Our starting design is a 71-residue helical minibinder set against a glyoxalase-like domain-containing protein from Mycobacteriales.

The target sequence: MPDTTVSFDHLIHWVDDLDDAVAGYRAAGFPVDMALAMPGFRNAAWGVDDARYVELATVDDWDAVTTSPYARGVAALRPGIDALDGSGLLTFAVDVPDTRAVGDRLQAAGHEIEVVEVHFAEQNAGFVEVFVRDVPPHFPFFITYDPPRAELARRRAEHRAAEGITSAGRPDLVALLVRTDDPEADAQRMADFVGCARSANTVRLAGAEIRFVAGAPSGLHGFVVRGRERTGEQFSVAGATLVDG

The starting binder: SDREVLNNLQLLGAFESMFGPSPDEYNYIMESLEEIIENSDDEDVKKEAKEAMELMKERYKEYKERRKEER

This is the structural model for those sequences.
Amino acid sequence: MPDTTVSFDHLIHWVDDLDDAVAGYRAAGFPVDMALAMPGFRNAAWGVDDARYVELATVDDWDAVTTSPYARGVAALRPGIDALDGSGLLTFAVDVPDTRAVGDRLQAAGHEIEVVEVHFAEQNAGFVEVFVRDVPPHFPFFITYDPPRAELARRRAEHRAAEGITSAGRPDLVALLVRTDDPEADAQRMADFVGCARSANTVRLAGAEIRFVAGAPSGLHGFVVRGRERTGEQFSVAGATLVDG
Amino acid sequence: SDREVLNNLQLLGAFESMFGPSPDEYNYIMESLEEIIENSDDEDVKKEAKEAMELMKERYKEYKERRKEER
């Protein structure tokens, strides 16, 4: 498989109290919008740009979500949710040209995968996700959009332009921070898993880096932002550490 | 089924709204919910469709107000 193009798509910040988390991000200058209705699964997001975003998510009715087409996706995330035992950074998604091909590769390597398909016929749009059940919770899942993410981003940009909405001054997401006992070895494991390049303790995706730092407990600990009129500060929102880079 | 249609509309609303729904998408969802409310034989689905409709109105209004600040 020669396709090495992999991109950061979104970060999932799991939260105990969505309204409080939204307020916390908004107070820190992030333009968070609440999602429209979804039964039992509440979320909000702030767009880094028209393609990358940070999702705030919670479940307040596990029975309600079991009847949705996304029930298998929520079930795939649940072990990580339970391991967090509260608010924190859950996992992230990597955009790839063909997530089914990634799933086949990982299954051939001995991993257990879950495939989730979502299609919206009227919008002629959807996505396929591949989750991997037997890796640490902070390892990513994979997504492929149809139409491709670049086309969806173009449509979003056109919609914003028609409404006179600007993205100027929005914070940027630069890197995810992962604690680990062995930064170089774990960066290599994630690079092999994703199918991308590594430089020392850093895995490079289009649109973000994954930086492994020595520490405990192991997992996603925080992320680095840029464009918030200050640098060098470390602060917390809903159990996640944010760093102004 | 009416249940499946409702669930799909709610899922669509949630995923598309993370970058801001277009007016056409919002109107499609709202009209489809109205059809369920008027025509479904399932009283639980009708109740849930009404609740979804009110929450979607609230969220769409909030989205529009926040986006005025970015202009």
């Amino acid at each position: 498989m020669p396709d090495t193009t992999v991109s950061f798509d979104h970060l999932i910040h799991w939260v105990d109290d969505l309204d409080d988390a939204v307020a916390g991000y908004r107070a820190a200058g992030f333009p968070v919008d609440m999602a429209l209705a979804m039964p039992g699964f509440r979320n909000a997001a702030w767009g880094v740009d028209d393609a990358r975003y940070v999702e705030l998510a919670t479940v307040d009715d596990w029975d309600a979500v079991t009847t949705s087409p996304y029930a298998r996706g929520v079930a795939a995330l649940r072990p990580g949710i339970d391991a967090l035992d509260g608010s924190g950074l859950l996992t992230f998604a990597v955009d790839v040209p063909d997530t089914r091909a990634v799933g086949d590769r990982l299954q051939a390597a001995g991993h257990e995968i879950e495939v989730v398909e979502v299609h919206f016929a009227e919008q002629n749009a959807g996505f396929v996700e591949v989750f991997v059940r037997d890796v640490p919770p902070h390892f990513p899942f994979f997504i492929t959009y149809d139409p491709p993410r670049a086309e969806l981003a173009r449509r979003r940009a056109e919609h914003r332009a028609a409404e006179g909405i600007t993205s100027a001054g929005r914070p940027d997401l630069v890197a995810l921070l992962v604690r680990t006992d062995d930064p170089e070895a774990d960066a290599q494991r994630m690079a092999d898993f994703v199918g991308c390049a590594r430089s020392a303790n850093t895995v490079r995706l289009a649109g973000a880096e994954i930086r492994f730092v020595a520490g405990a407990p192991s997992g996603l600990h925080g992320f680095v932002v840029r464009g918030r009129e200050r640098t060098g500060e470390q602060f917390s929102v809903a159990g996640a550490t944010l760093v102004d880079g | 089924s009416d249940r499946e249609v409702l669930n799909n509309l709610q899922l669509l609303g949630a995923f598309e709204s993370m970058f801001g729904p277009s007016p056409d998408e919002y109107n499609y969802i709202m009209e489809s919910l109205e059809e369920i409310i008027e025509n479904s034989d399932d009283e639980d689905v009708k109740k849930e469709a009404k609740e979804a409709m009110e929450l979607m109105k609230e969220r769409y209004k909030e989205y529009k107000e926040r986006r005025k600040e970015e202009r």

Every structure and binding outcome here comes from computation, not experiment.

The binder's first helix lays L11, F15 and M18 across a largely nonpolar surface that includes target M38, Y53, P69 and F120. Its third helix runs past target M34, L36 and A37 and ends in salt bridges, including those to target D33 and R170. Substitutions always refer to the binder.

How does the M18Y/E35K variant bind compared with the starting design? It is predicted to bind about as well. Tyrosine keeps methionine's contacts with target A45 and Y53 and adds hydrogen bonds to target N43 and E55, with no evident payoff. Binder position 35 makes no lasting contact either way, and we keep the starting design.

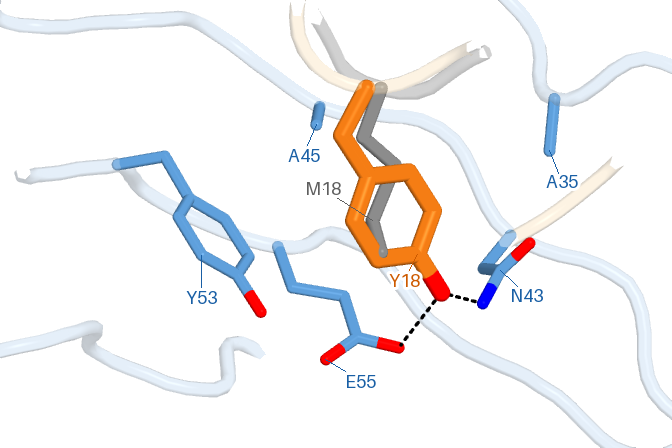
M18Y beside target N43, Y53 and E55, with the old side chain gray, the new one orange and target residues blue. In every panel, a dashed line is a polar contact in that particular model; a bond that most other predictions lack is treated as absent in the text.

What does L11K do to complex formation? It is predicted to disfavour it. Lysine retains leucine's contacts with target P69, V118 and F120 and adds a backbone hydrogen bond to target Y70, but a charge among these greasy neighbours probably costs too much.

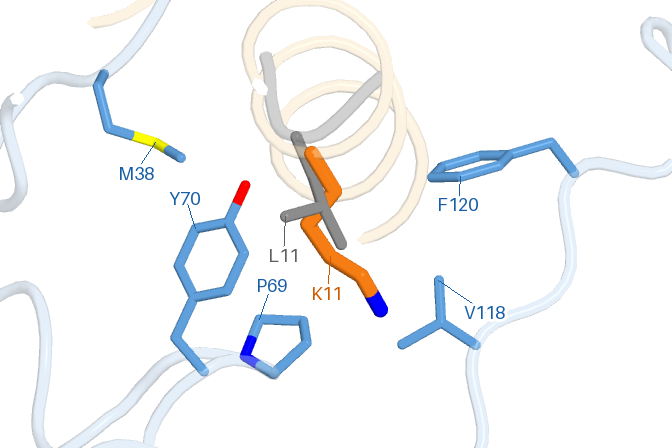
L11K among target P69, Y70, V118 and F120.

Can you tell how binding shifts, if at all, with L11A/M18K? Predicted binding shifts upward, making this the current lead. Alanine gives up target V118 but settles against target Y70, hydrogen bonding through its backbone. Lysine stays against target A45 and Y53 and adds a hydrogen bond to the latter. We cannot credit either substitution alone.

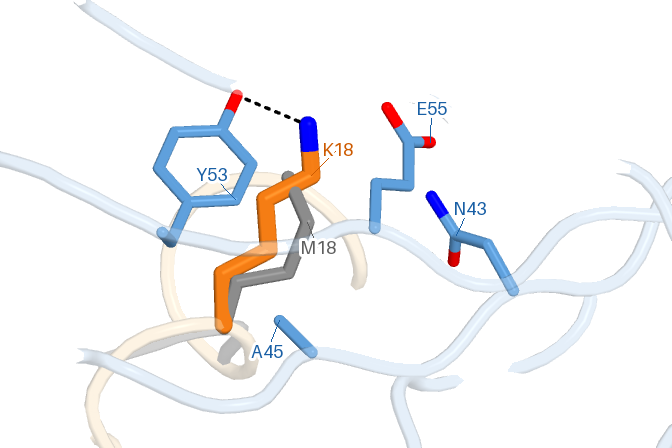
M18K near target A45, Y53 and E55.

If we make L55E, do we gain or lose affinity? We are predicted to gain it, and this becomes the current lead. Glutamate lies against target L36 and A37 as leucine did, but also accepts a hydrogen bond from the A37 backbone, the likely source of the gain.

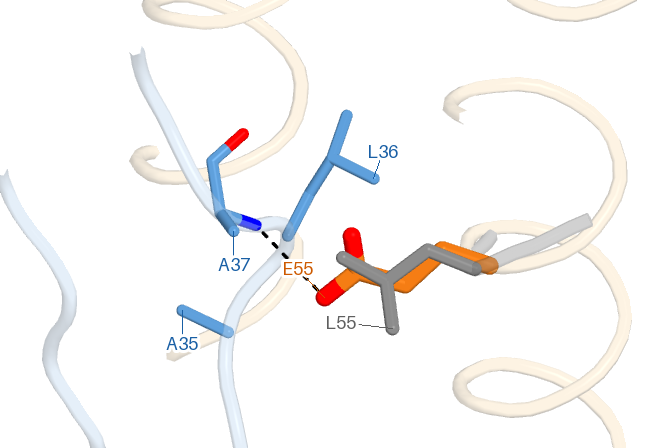
L55E beside target L36 and A37.

How does Q10N/A11G/E70Q compare with the current lead? It binds far more weakly in the model. Glycine keeps the backbone hydrogen bond but loses alanine's packing against target P69, Y70 and F120. Binder position 10 moves from target P39 to M38, and position 70 trades its salt bridge with target R170 for contacts with I165 and T166. Lost packing and lost charge pairing may both matter.

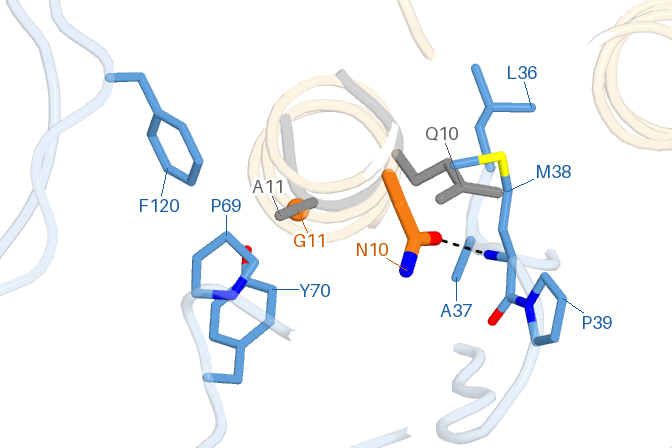
A11G and Q10N near target M38, P39, Y70 and F120.

What would you predict for complex formation with N7L/A14N/K18L? It is computed to be favoured, and all three substitutions join the current lead. Binder L7 exchanges hydrogen bonds to target T67 for an added contact with P39. Binder N14 keeps alanine's contact with target M38 and hydrogen bonds to target N43 and the L36 backbone. Binder L18 gives up a salt bridge to target E55 and nestles against target A44, A45 and Y53. This round cannot separate their contributions.

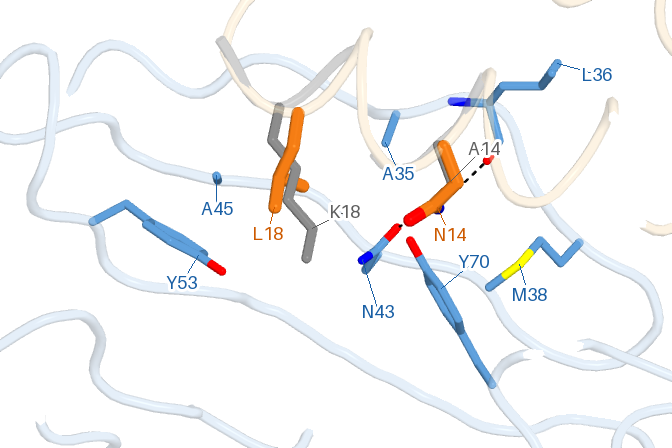
K18L and A14N with target L36, N43, A45 and Y53.

Does binding shift with A11L/R59Y? The prediction shifts sharply downward. Leucine reaches target M38 and V118 but loses the backbone bond to Y70. Tyrosine swaps target A35 for L36 and removes a positive charge near target R42. That sounds helpful, and the contacts do not readily explain so large a fall.

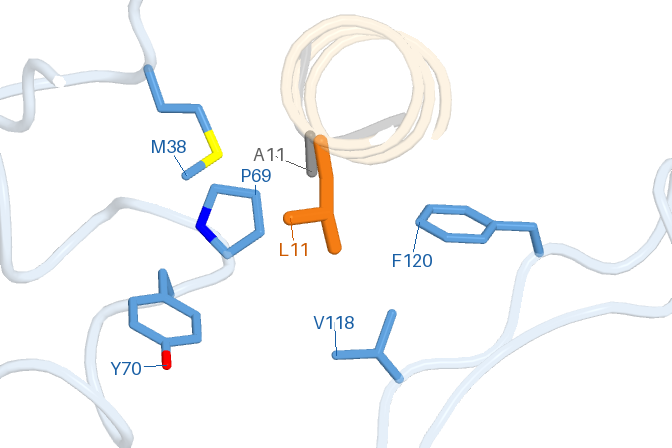
A11L among target M38, Y70, V118 and F120.

If we make N8Q/Q10M/A11L, what happens to affinity? Predicted affinity is kept, and the current lead stands. Binder position 8 still only grazes the target, position 10 moves from target P39 to M38, and leucine again trades the backbone bond for wider packing. So A11L can be tolerated.

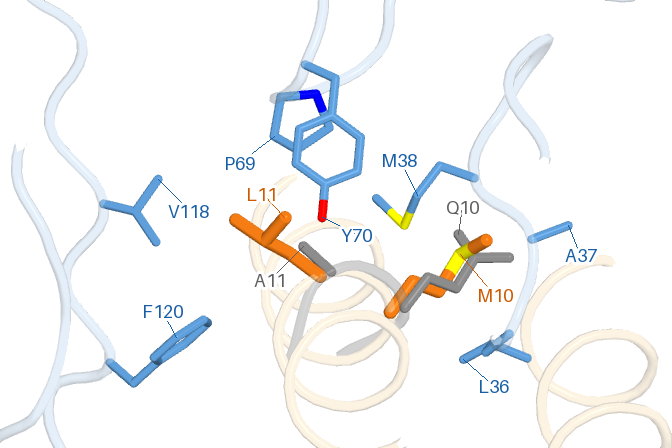
A11L and Q10M near target M38, P69 and F120.

How does the S22T variant bind? It is expected to bind much like the current lead, which stays. Either loop residue rests against target H159, and losing the hydrogen bond from binder F19's backbone to target R160 has no apparent cost.

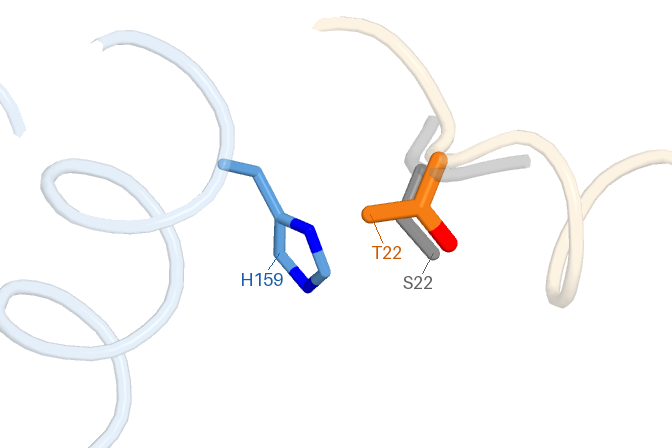
S22T beside target H159.

What does A11L/S22T mean for complex formation? It is predicted to leave it essentially unaffected. Threonine stays on target H159, while leucine exchanges target Y70 for M38 and V118, seemingly an even trade. Neither is carried forward.

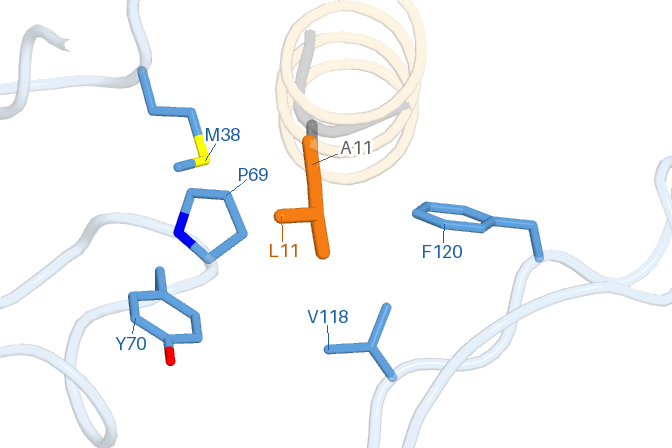
A11L with target M38, P69, Y70 and V118.

Which way, if any, does binding move with Q10Y/A11L/R59Y? It moves downward in the model. Binder Y10 adds target M38 to its P39 contact, L11 spreads out but loses its backbone bond, and Y59 gains a hydrogen bond to the target's M34 backbone. Binder L7 meanwhile leaves target P39 and T67 for P69. New contacts need not add up to a better interface.

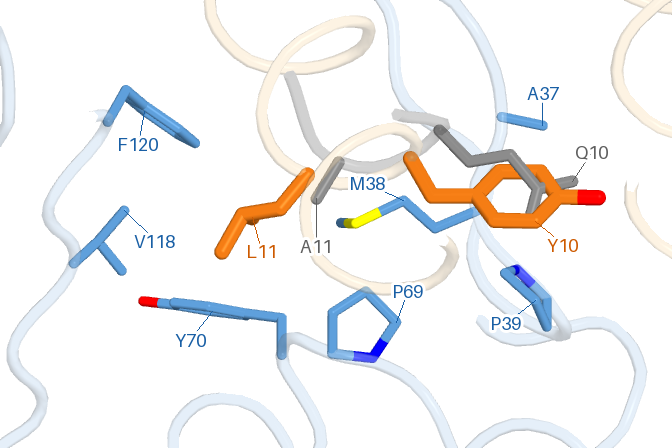
A11L and Q10Y near target M38, P39 and F120.

If we make A11L/N14I, do we gain or lose affinity? Predicted affinity falls steeply. Leucine makes its familiar exchange, while isoleucine touches target L36, M38 and F41 but cannot reproduce asparagine's hydrogen bonds. Since A11L is tolerated elsewhere, suspicion falls on N14I.

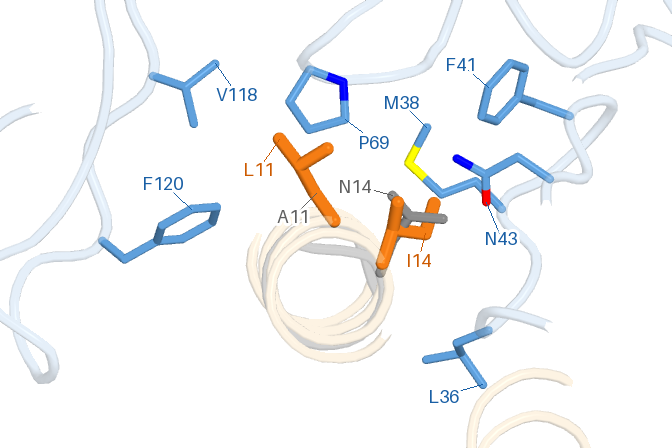
N14I and A11L among target L36, M38, F41 and N43.

How does M56Y/R59Y bind beside the current lead? It is predicted to bind more weakly. Binder Y56 meets target L36 as methionine did, and Y59 leaves target A35 for that same L36. Two rings may fit poorly here, though the contacts do not establish that.

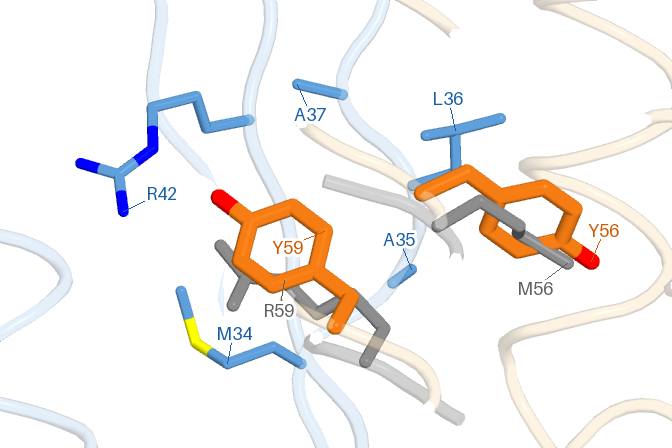
R59Y and M56Y along target M34, A35 and L36.

What should Q10Y/A11L do to complex formation? It is computed to make little difference, so the current lead holds. Tyrosine spans target M38 and P39, and leucine again gains target M38 and V118 while losing Y70. The earlier, weaker Q10Y/A11L/R59Y differs only by R59Y, which implicates that substitution.

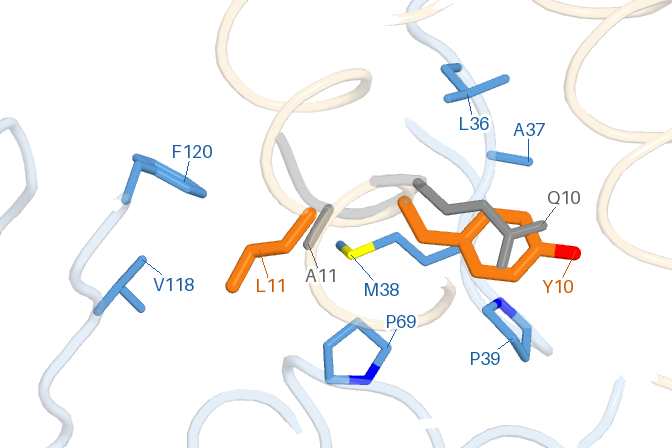
A11L and Q10Y beside target M38, P39 and V118.

Can you say whether binding shifts with N8Q/R59Y? It is predicted to shift downward. Binder position 8 remains at the fringe, while tyrosine keeps target M34 but loses A35. Arginine seems to suit this spot despite nearby target R42, perhaps because its flexible chain follows the surface better.

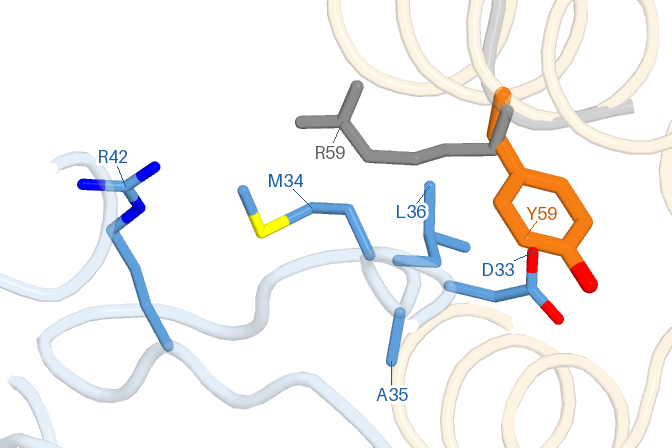
R59Y near target M34, A35 and R42.

If we make N14V, what becomes of affinity? Modelled affinity falls. Valine touches target M38 and Y70, but the hydrogen bonds to target N43 and the L36 backbone disappear. This lone substitution is our clearest evidence that the site prefers asparagine's polar amide.

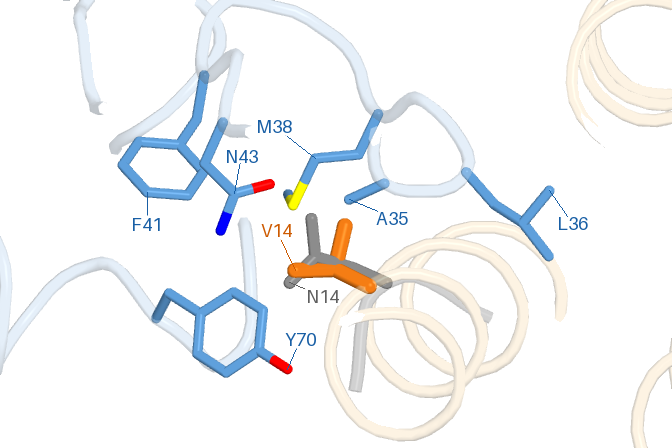
N14V with target L36, M38, N43 and Y70.

How does L18G/E55Q/Y60H compare with the current lead? Its predicted binding is weaker. Glycine gains a backbone bond to target G47 but abandons target A44, A45 and Y53. Binder Q55 keeps the hydrogen bond to target A37, and position 60 loses only a glancing contact. The vacated leucine site is a plausible cause, though not an isolated one.

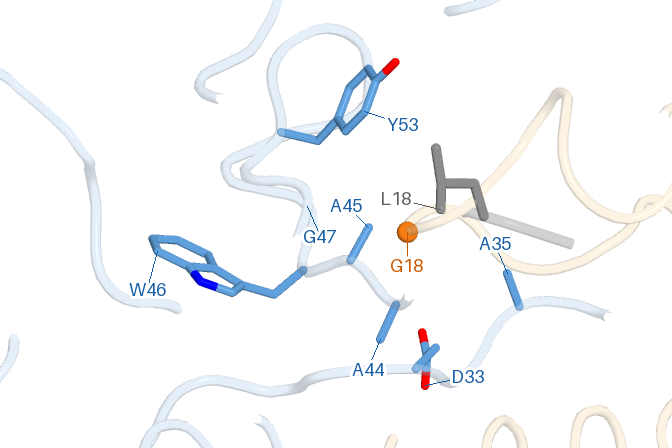
L18G beside target A44, A45, G47 and Y53.

What do you expect of complex formation with N14V/E70A? It is predicted to be disfavoured. Valine again forfeits asparagine's hydrogen bonds, and alanine removes the salt bridge to target R170. Because N14V is a setback by itself, we cannot tell what that bridge is worth.

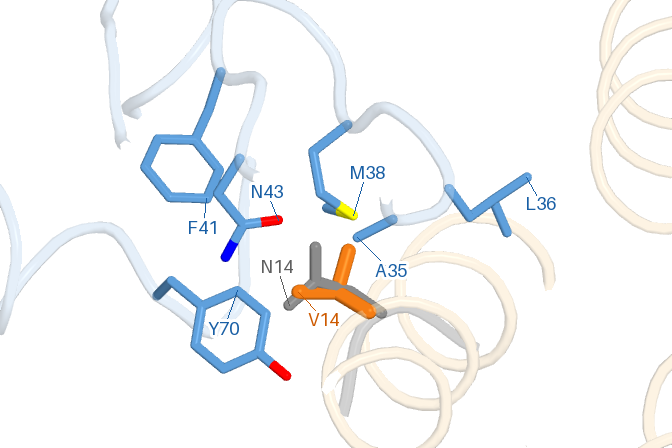
N14V near target L36, M38 and N43.

The best design overall is therefore the lead from the sixth round, carrying N7L/L11A/A14N/M18L/L55E. It is predicted to bind far better than the starting design, with a confidently modelled interface.

Its sequence: SDREVLLNLQALGNFESLFGPSPDEYNYIMESLEEIIENSDDEDVKKEAKEAMEEMKERYKEYKERRKEER

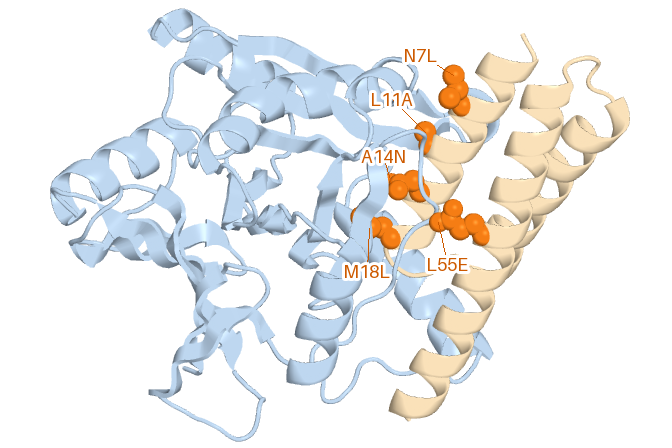
The final complex, with the target pale blue, the binder pale orange and side chains that differ from the start as orange spheres.

What, then, does this target want? On the binder's first helix, the predictions favour nonpolar packing around a polar anchor, N14, which bonds to target N43 and the L36 backbone. Alanine or leucine serves at position 11, and leucine at 18 suits the patch around target A45 and Y53, although it is not the only residue tolerated. Binder F15 and F19 supply aromatic contacts but are never varied, while positions 8, 10 and 22 accept some change.

On the third helix, the predictions favour glutamate at 55, reaching the target's A37 backbone, and arginine at 59, with the salt bridges to target D33 and R170 retained but untested alone. They argue against lysine at 11, branched nonpolar residues at 14, tyrosine at 59 and, less certainly, glycine at 11 or 18.